Side-chain substitutions in a minibinder against a YdeI/OmpD-family protein

The starting design was a 63-residue minibinder modelled against a bacteriocin-protection protein of the YdeI/OmpD-associated family from Bacteroidota. It laid its helix against a strand region of the target, while its own strands and an acidic loop reached toward the target's helices and basic side chains. All structures and effects described here came from computation rather than experiment.

Target sequence: MGEKELETFCPASRQDWRAWLIKNHECKQSVWLVYHKKNAGIPTVTYSDAVDEALCFGWIDSTRISLGSDQFRQFFCKRKPRSVWSKINKEKVRKLIEDGLMTPAGQVCIENAIQNGSWTTLDEAEELIVPADLQQQLQSHPGAIIYFERLSPSAKKAILQWLVLAKRPETRQRRIDEIATLAAQQLKPKQFR

Starting binder: DDFDEDRFKYYLKIYYDPDDDTFTLRNGNNFIIFDEGDPDDIEIFKQLLKYLKDNGYEIEIIR

In silico complex, binder last:
Amino acid sequence: MGEKELETFCPASRQDWRAWLIKNHECKQSVWLVYHKKNAGIPTVTYSDAVDEALCFGWIDSTRISLGSDQFRQFFCKRKPRSVWSKINKEKVRKLIEDGLMTPAGQVCIENAIQNGSWTTLDEAEELIVPADLQQQLQSHPGAIIYFERLSPSAKKAILQWLVLAKRPETRQRRIDEIATLAAQQLKPKQFR
Amino acid sequence: DDFDEDRFKYYLKIYYDPDDDTFTLRNGNNFIIFDEGDPDDIEIFKQLLKYLKDNGYEIEIIR
Repeated sequence: MGEKELETFCPASRQDWRAWLIKNHECKQSVWLVYHKKNAGIPTVTYSDAVDEALCFGWIDSTRISLGSDQFRQFFCKRKPRSVWSKINKEKVRKLIEDGLMTPAGQVCIENAIQNGSWTTLDEAEELIVPADLQQQLQSHPGAIIYFERLSPSAKKAILQWLVLAKRPETRQRRIDEIATLAAQQLKPKQFR
Repeated sequence: DDFDEDRFKYYLKIYYDPDDDTFTLRNGNNFIIFDEGDPDDIEIFKQLLKYLKDNGYEIEIIR
């Protein structure tokens, strides 16, 4: 079939989700996790616990969708080798290791990220450090640097992360030009408005 | 500026970068990047788009 059936799993507990991951994390690439909102009174796993268990097995959460009044579905998949690490997820995995919950699969993902540089890619953006090339461009556009400096910490972080994740130098330069041009107009890039 | 969260429950923006040939989906503090040149990424991305559309999401691709 050109279209594969969507696999879903509805765990009744954190332990149920971990059992699924133990069995499936190597042989499956993704799953839509179904869970009930806290107020539904149905046995489920919390979002935070589901993310923690995924990290233990080298998986990552992504798009969450709401279905009616009582359910979420959230896409979980294997973490790619060059997937970058947020400060929050680094803190989560440190705690999971300390608590004895981390598995070899999750540990390998961390080791690969350290080896290939993906572990530290977001560090400066998360500290709100503006790179020199963006700083120069902001300074060259009237009003842009003042606007950018006044953005909330979360908005600055999102924009800096977006810049850091540019795959090619041409993409990075275009993003710098966009950030600075729009900042002079008192605007953020469209995806952060 | 605050969003009207009810208005955006069924609306999703996906950023396409033609210089990198990537689609980016942001989920809170996490990014998922789909490389158009990677067949596995494209298969997952198509499944994601179809699933979202089948569940009533409007999807805007931003360049």

Each variant was built on the best design so far, termed the incumbent, and compared with it.

N29Q/Q47T was predicted to preserve affinity. Binder position 29 remained at the margin, near target Ile88, and threonine at helix position 47 rested on target Leu6 as glutamine had. Binder Lys50 also lost its salt bridge to target Glu3, at no evident cost. The starting design was retained.

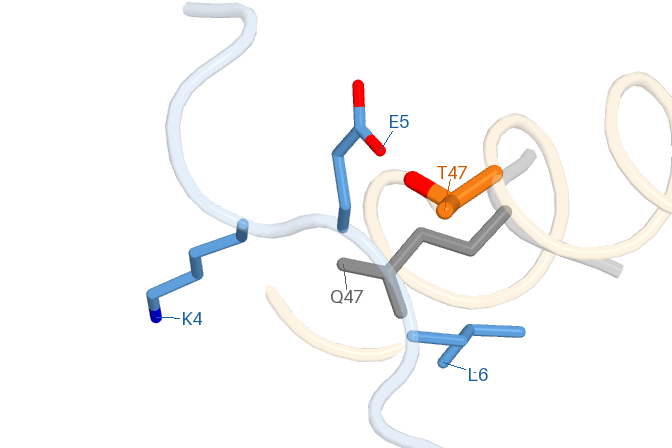
Q47T beside target Lys4, Glu5 and Leu6, with the old side chain gray, the new one orange and target residues blue. Each close-up shows one of several predicted models, with close polar atoms joined by dashes; some don't hold up in repeat predictions, and the text doesn't count them.

D17G/F31L rendered the binder less sticky in the model and was dropped. In the binder's strands, Asp17 had paired with target Arg174 and Arg175, and Phe31 had lain against target Gln161 and Leu165. No reliable binding arrangement emerged, so lost charge, a more flexible strand and the missing ring were all possible causes.

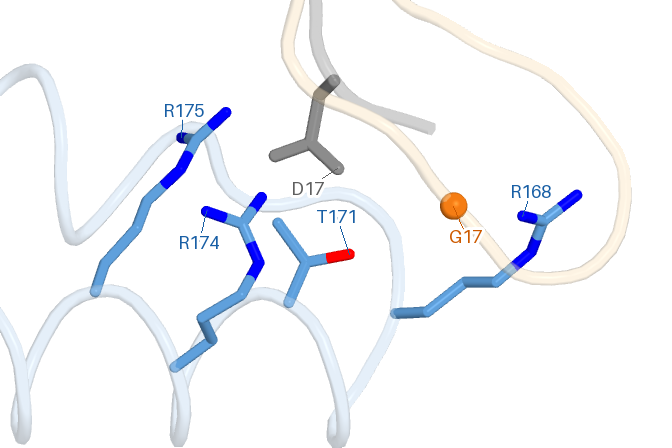
D17G laid onto the earlier pose, with target Arg168, Thr171, Arg174 and Arg175.

I32R/L48V/K50Y was expected to bind more weakly and was discarded. The binder's Ile32, Leu48 and Lys50 had met target Ser62, Trp32 and Glu3, respectively. The variant could not be placed with confidence, but a charge at a nonpolar strand position or a shorter side chain against the tryptophan may have disturbed packing.

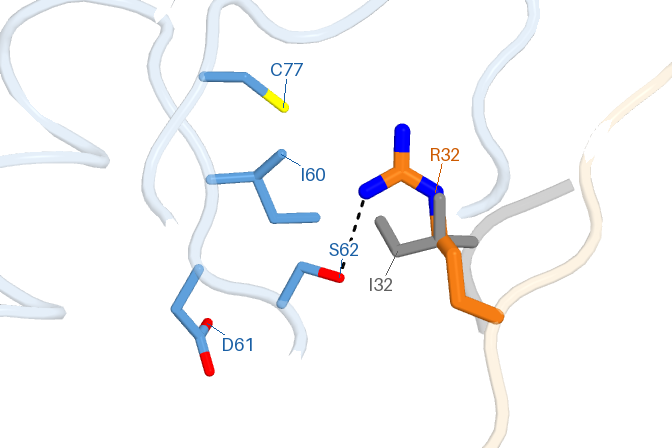
I32R with target Ile60, Asp61, Ser62 and Cys77.

K13L/L25V/Y57F seemed no different as a binder when modelled, leaving the incumbent in place. On the binder's strands, Leu13 gained contact with target Gln191, while the shorter Val25 withdrew from target Thr63. Binder Phe57, in a loop, stayed against target Ile65 but lacked the hydroxyl that had bonded to the target's Ser66 backbone. Gains and losses may have cancelled.

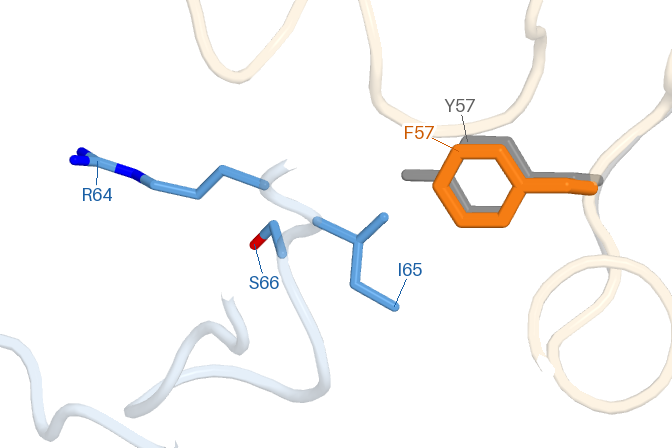
Y57F with target Arg64, Ile65 and Ser66.

D20S/D41N/L48V was predicted to reduce affinity and was not kept. Binder Asp20 had hydrogen-bonded to target Lys167, Arg168 and Thr171, and binder Asp41 had formed a salt bridge from the helix to target Lys80. Both charges were removed as position 48 again shrank, and without a dependable pose the effects could not be separated.

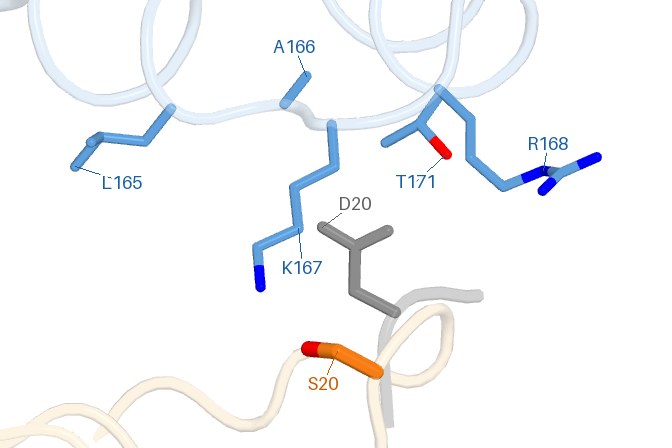
D20S beside target Leu165 to Arg168 and Thr171.

F31Y/K50A left the modelled binder no more or less sticky and was set aside. Binder Tyr31 kept the ring against target Gln161 and Leu165. Binder Ala50 gave up contact with target Glu3, again suggesting that this salt bridge near the target's terminus contributed little.

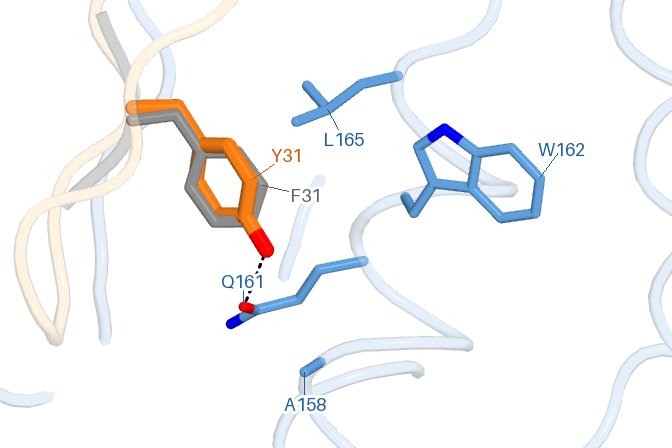
F31Y with target Ala158, Gln161, Trp162 and Leu165.

D20Y/L48A was expected to bind less tightly, and the incumbent stood. A bulky ring replaced the aspartate that had bonded around target Lys167, while alanine removed most of the side chain facing target Trp32. No credible pose resulted. Every variant that had shrunk binder Leu48 had now fared worse, although none had done so in isolation.

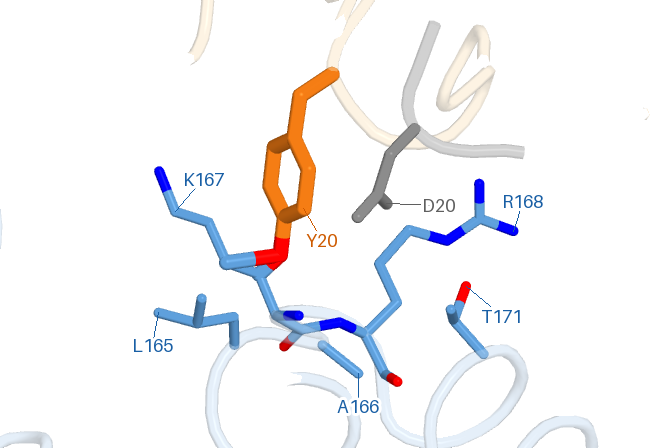
D20Y beside target Leu165 to Arg168 and Thr171.

I32V/Y57K appeared equivalent in the modelled complex and was not adopted. Binder Val32, still nonpolar and branched, stayed against target Ser62. Binder Lys57 reproduced tyrosine's contacts with target Ile65 and the Ser66 backbone, presumably because it too offered a long carbon stretch ending in a hydrogen-bond donor.

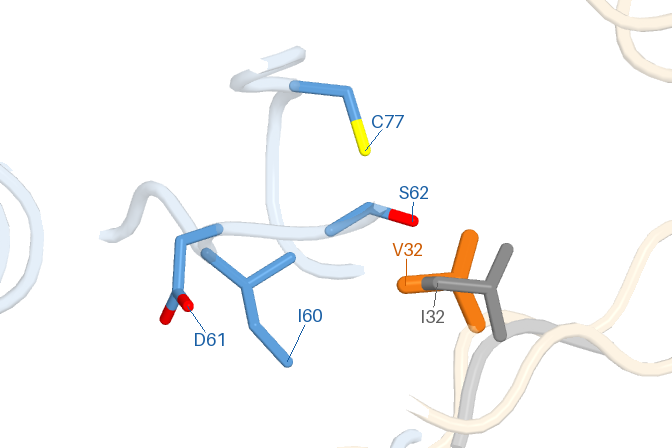
I32V with target Ile60, Asp61, Ser62 and Cys77.

D17N/F31Y was predicted to maintain affinity, so the starting design remained. Binder Asn17 lost the salt bridges to target Arg174 and Arg175. Binder Tyr31 this time settled among target Val84, Leu122 and Leu165 and hydrogen-bonded to target Gln161. Either the charge at position 17 was dispensable or the ring's new contacts compensated.

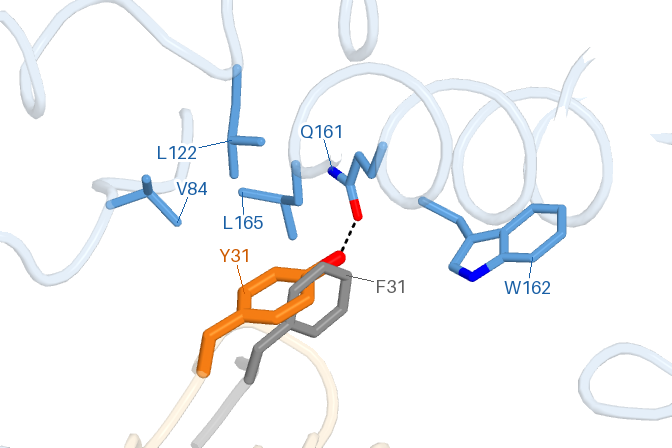
F31Y with target Val84, Leu122, Gln161, Trp162 and Leu165.

D41I/I62L made the binder less sticky by prediction and was rejected. Binder Ile41 could not replace the salt bridge to target Lys80, whereas the change at binder position 62, a strand site against target Lys190, was conservative. The lost charge was thus the likelier cause, though the pose was too uncertain to confirm it.

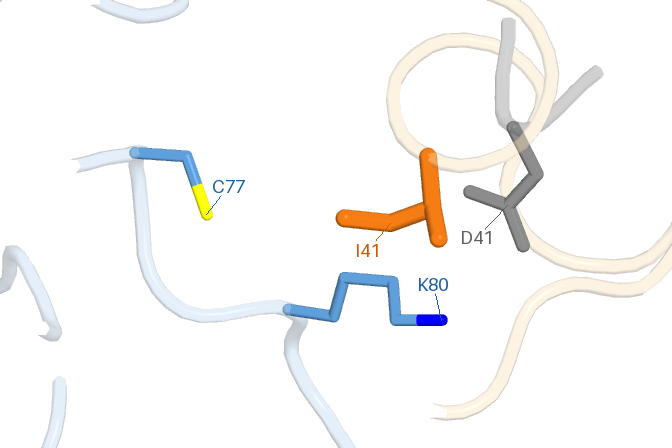
D41I laid onto the earlier pose, with target Cys77 and Lys80.

D35N/I44Y was expected to weaken binding and was not carried forward. Binder Asp35 had paired with target Lys167, and binder Ile44 had rested on target Phe75. Neutralizing the former or crowding the latter site with a larger ring could have been responsible, but no trustworthy placement was obtained.

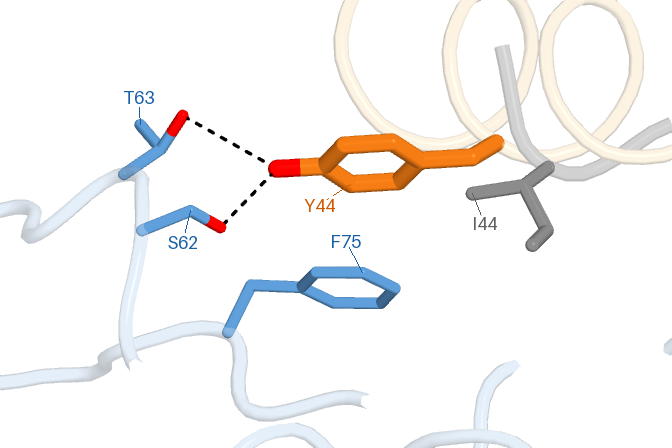
I44Y with target Ser62, Thr63 and Phe75.

D20F/Y51E emerged from modelling as a far stronger binder and became the incumbent. Binder Tyr51 had lain against target Leu6, Trp32 and Ile65 and bonded to target Arg73. Glutamate instead hydrogen-bonded to the target's Leu6 backbone and Trp32, both donors suited to a carboxylate. Binder Phe20 exchanged aspartate's hydrogen bonds for packing against target Arg82 and Lys167, whose long side chains can accommodate a ring.

The pose shifted, and binder Asp19 formed new hydrogen bonds to target Arg168 and Thr171, while salt bridges from binder Asp17, Asp19 and Asp35 were lost. Neither substitution could be credited alone, but the tolerance of a ring at position 20 suggested that L48A had contributed to the earlier decline with D20Y.

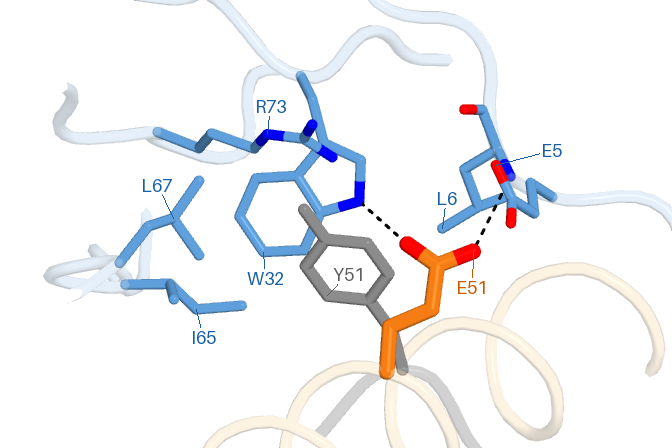
Y51E with target Glu5, Leu6, Trp32, Ile65, Leu67 and Arg73.

E43P was predicted to leave affinity unchanged and was not retained. In the new pose, binder Glu43 only grazed target Gly2, so little contact was forfeited. Its location early in the helix may explain why proline was tolerated.

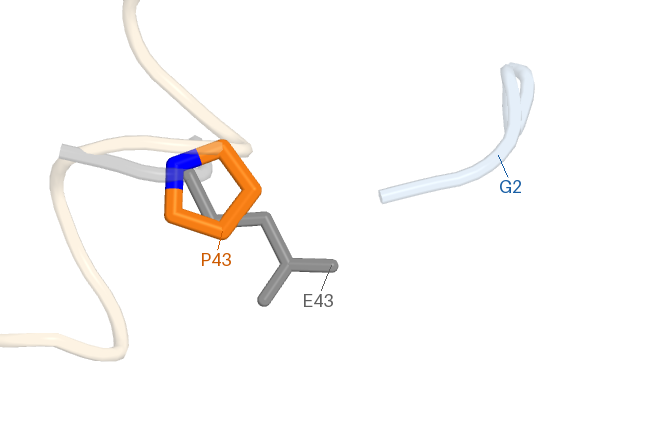
E43P near target Gly2.

N27S rendered the modelled binder stickier and became the incumbent. Asparagine in this binder strand had hydrogen-bonded to the backbone of target Ser62. Serine stayed against that residue but bonded to the backbone of target Thr63. As the only substitution, it accounted for the gain, perhaps because a shorter polar side chain fitted better against the target strand.

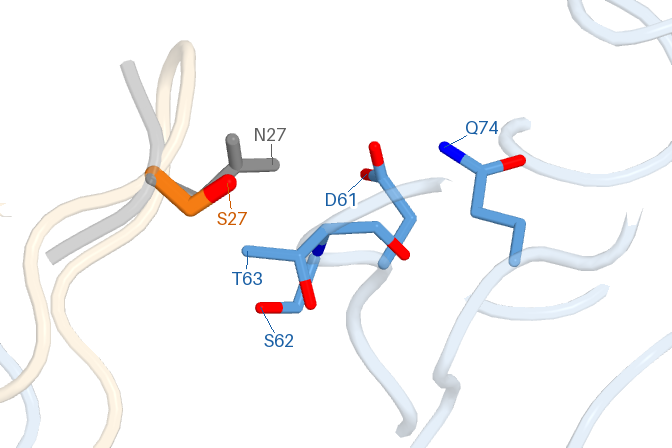
N27S with target Asp61, Ser62, Thr63 and Gln74.

D40E/L48F/N55S was expected to bind more tightly and replaced the incumbent. Along the binder helix, the longer Glu40 reached target Gln29, where aspartate had made no lasting contact, and Ser55 kept asparagine's contact with target Ile65. Binder Phe48 retained target Trp32 and Phe75 and added Thr63. Better filling of this aromatic patch would agree with the poor showing of valine and alanine, although the substitution was not isolated.

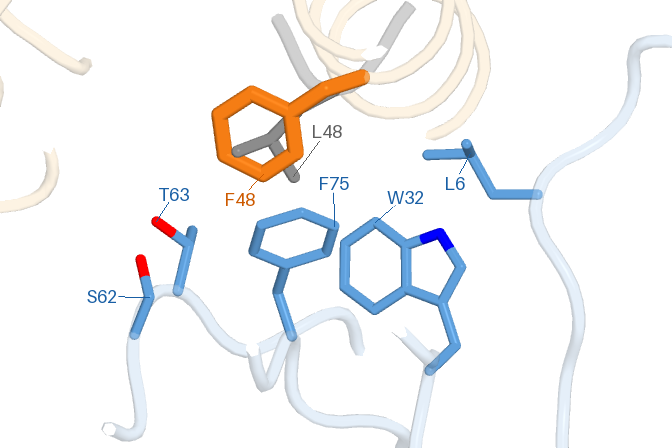
L48F with target Leu6, Trp32, Ser62, Thr63 and Phe75.

Y57D appeared a far weaker binder in the model and was discarded. Binder Tyr57 had by now come to lie on target Thr63 and bond to the backbone of target Arg64. Aspartate did neither, and binder Leu52 also lost contact with target Ile65. Since phenylalanine and lysine had been tolerated in the earlier pose, the site probably required reach and nonpolar surface more than tyrosine itself.

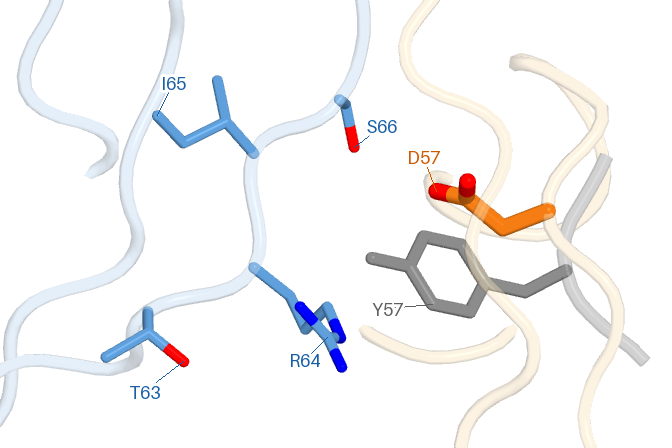
Y57D with target Thr63, Arg64, Ile65 and Ser66.

The best design carried D20F/N27S/D40E/L48F/Y51E/N55S. It was predicted to bind far better than the starting design, through a confidently modelled interface.

Final binder: DDFDEDRFKYYLKIYYDPDFDTFTLRSGNNFIIFDEGDPEDIEIFKQFLKELKDSGYEIEIIR

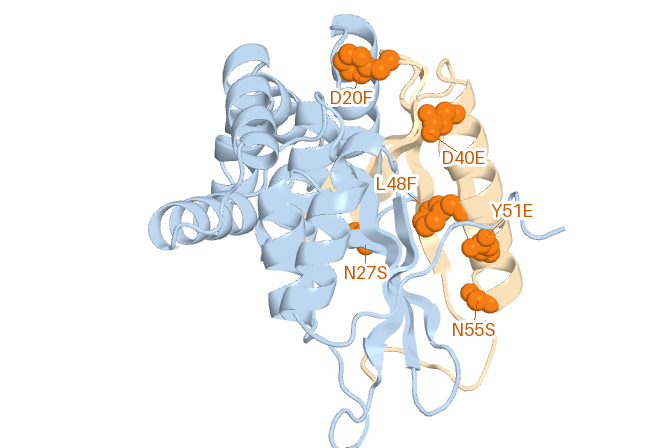
The final complex, with the target pale blue, the binder pale orange and side chains differing from the start as orange spheres.

Overall, the predictions favored a binder that covered the target's strand surface with nonpolar side chains and placed hydrogen bonds around them. This meant a large hydrophobic residue at binder position 48 against target Trp32 and Phe75, a long side chain at 57 near target Thr63, and serine at 27 beside the target backbone. Glutamate at 51, bonding to target Leu6 and Trp32, was favored together with phenylalanine at 20 against target Arg82 and Lys167. The better designs also kept a ring at 31 near target Leu165, a branched nonpolar residue at 32 and aspartate at 41 opposite target Lys80, while binder positions 43, 47 and 50 appeared permissive.

The clearest change to avoid was aspartate at 57. Shrinking position 48 and removing the charge at 41 were also repeatedly disfavored, though only in combination with other substitutions.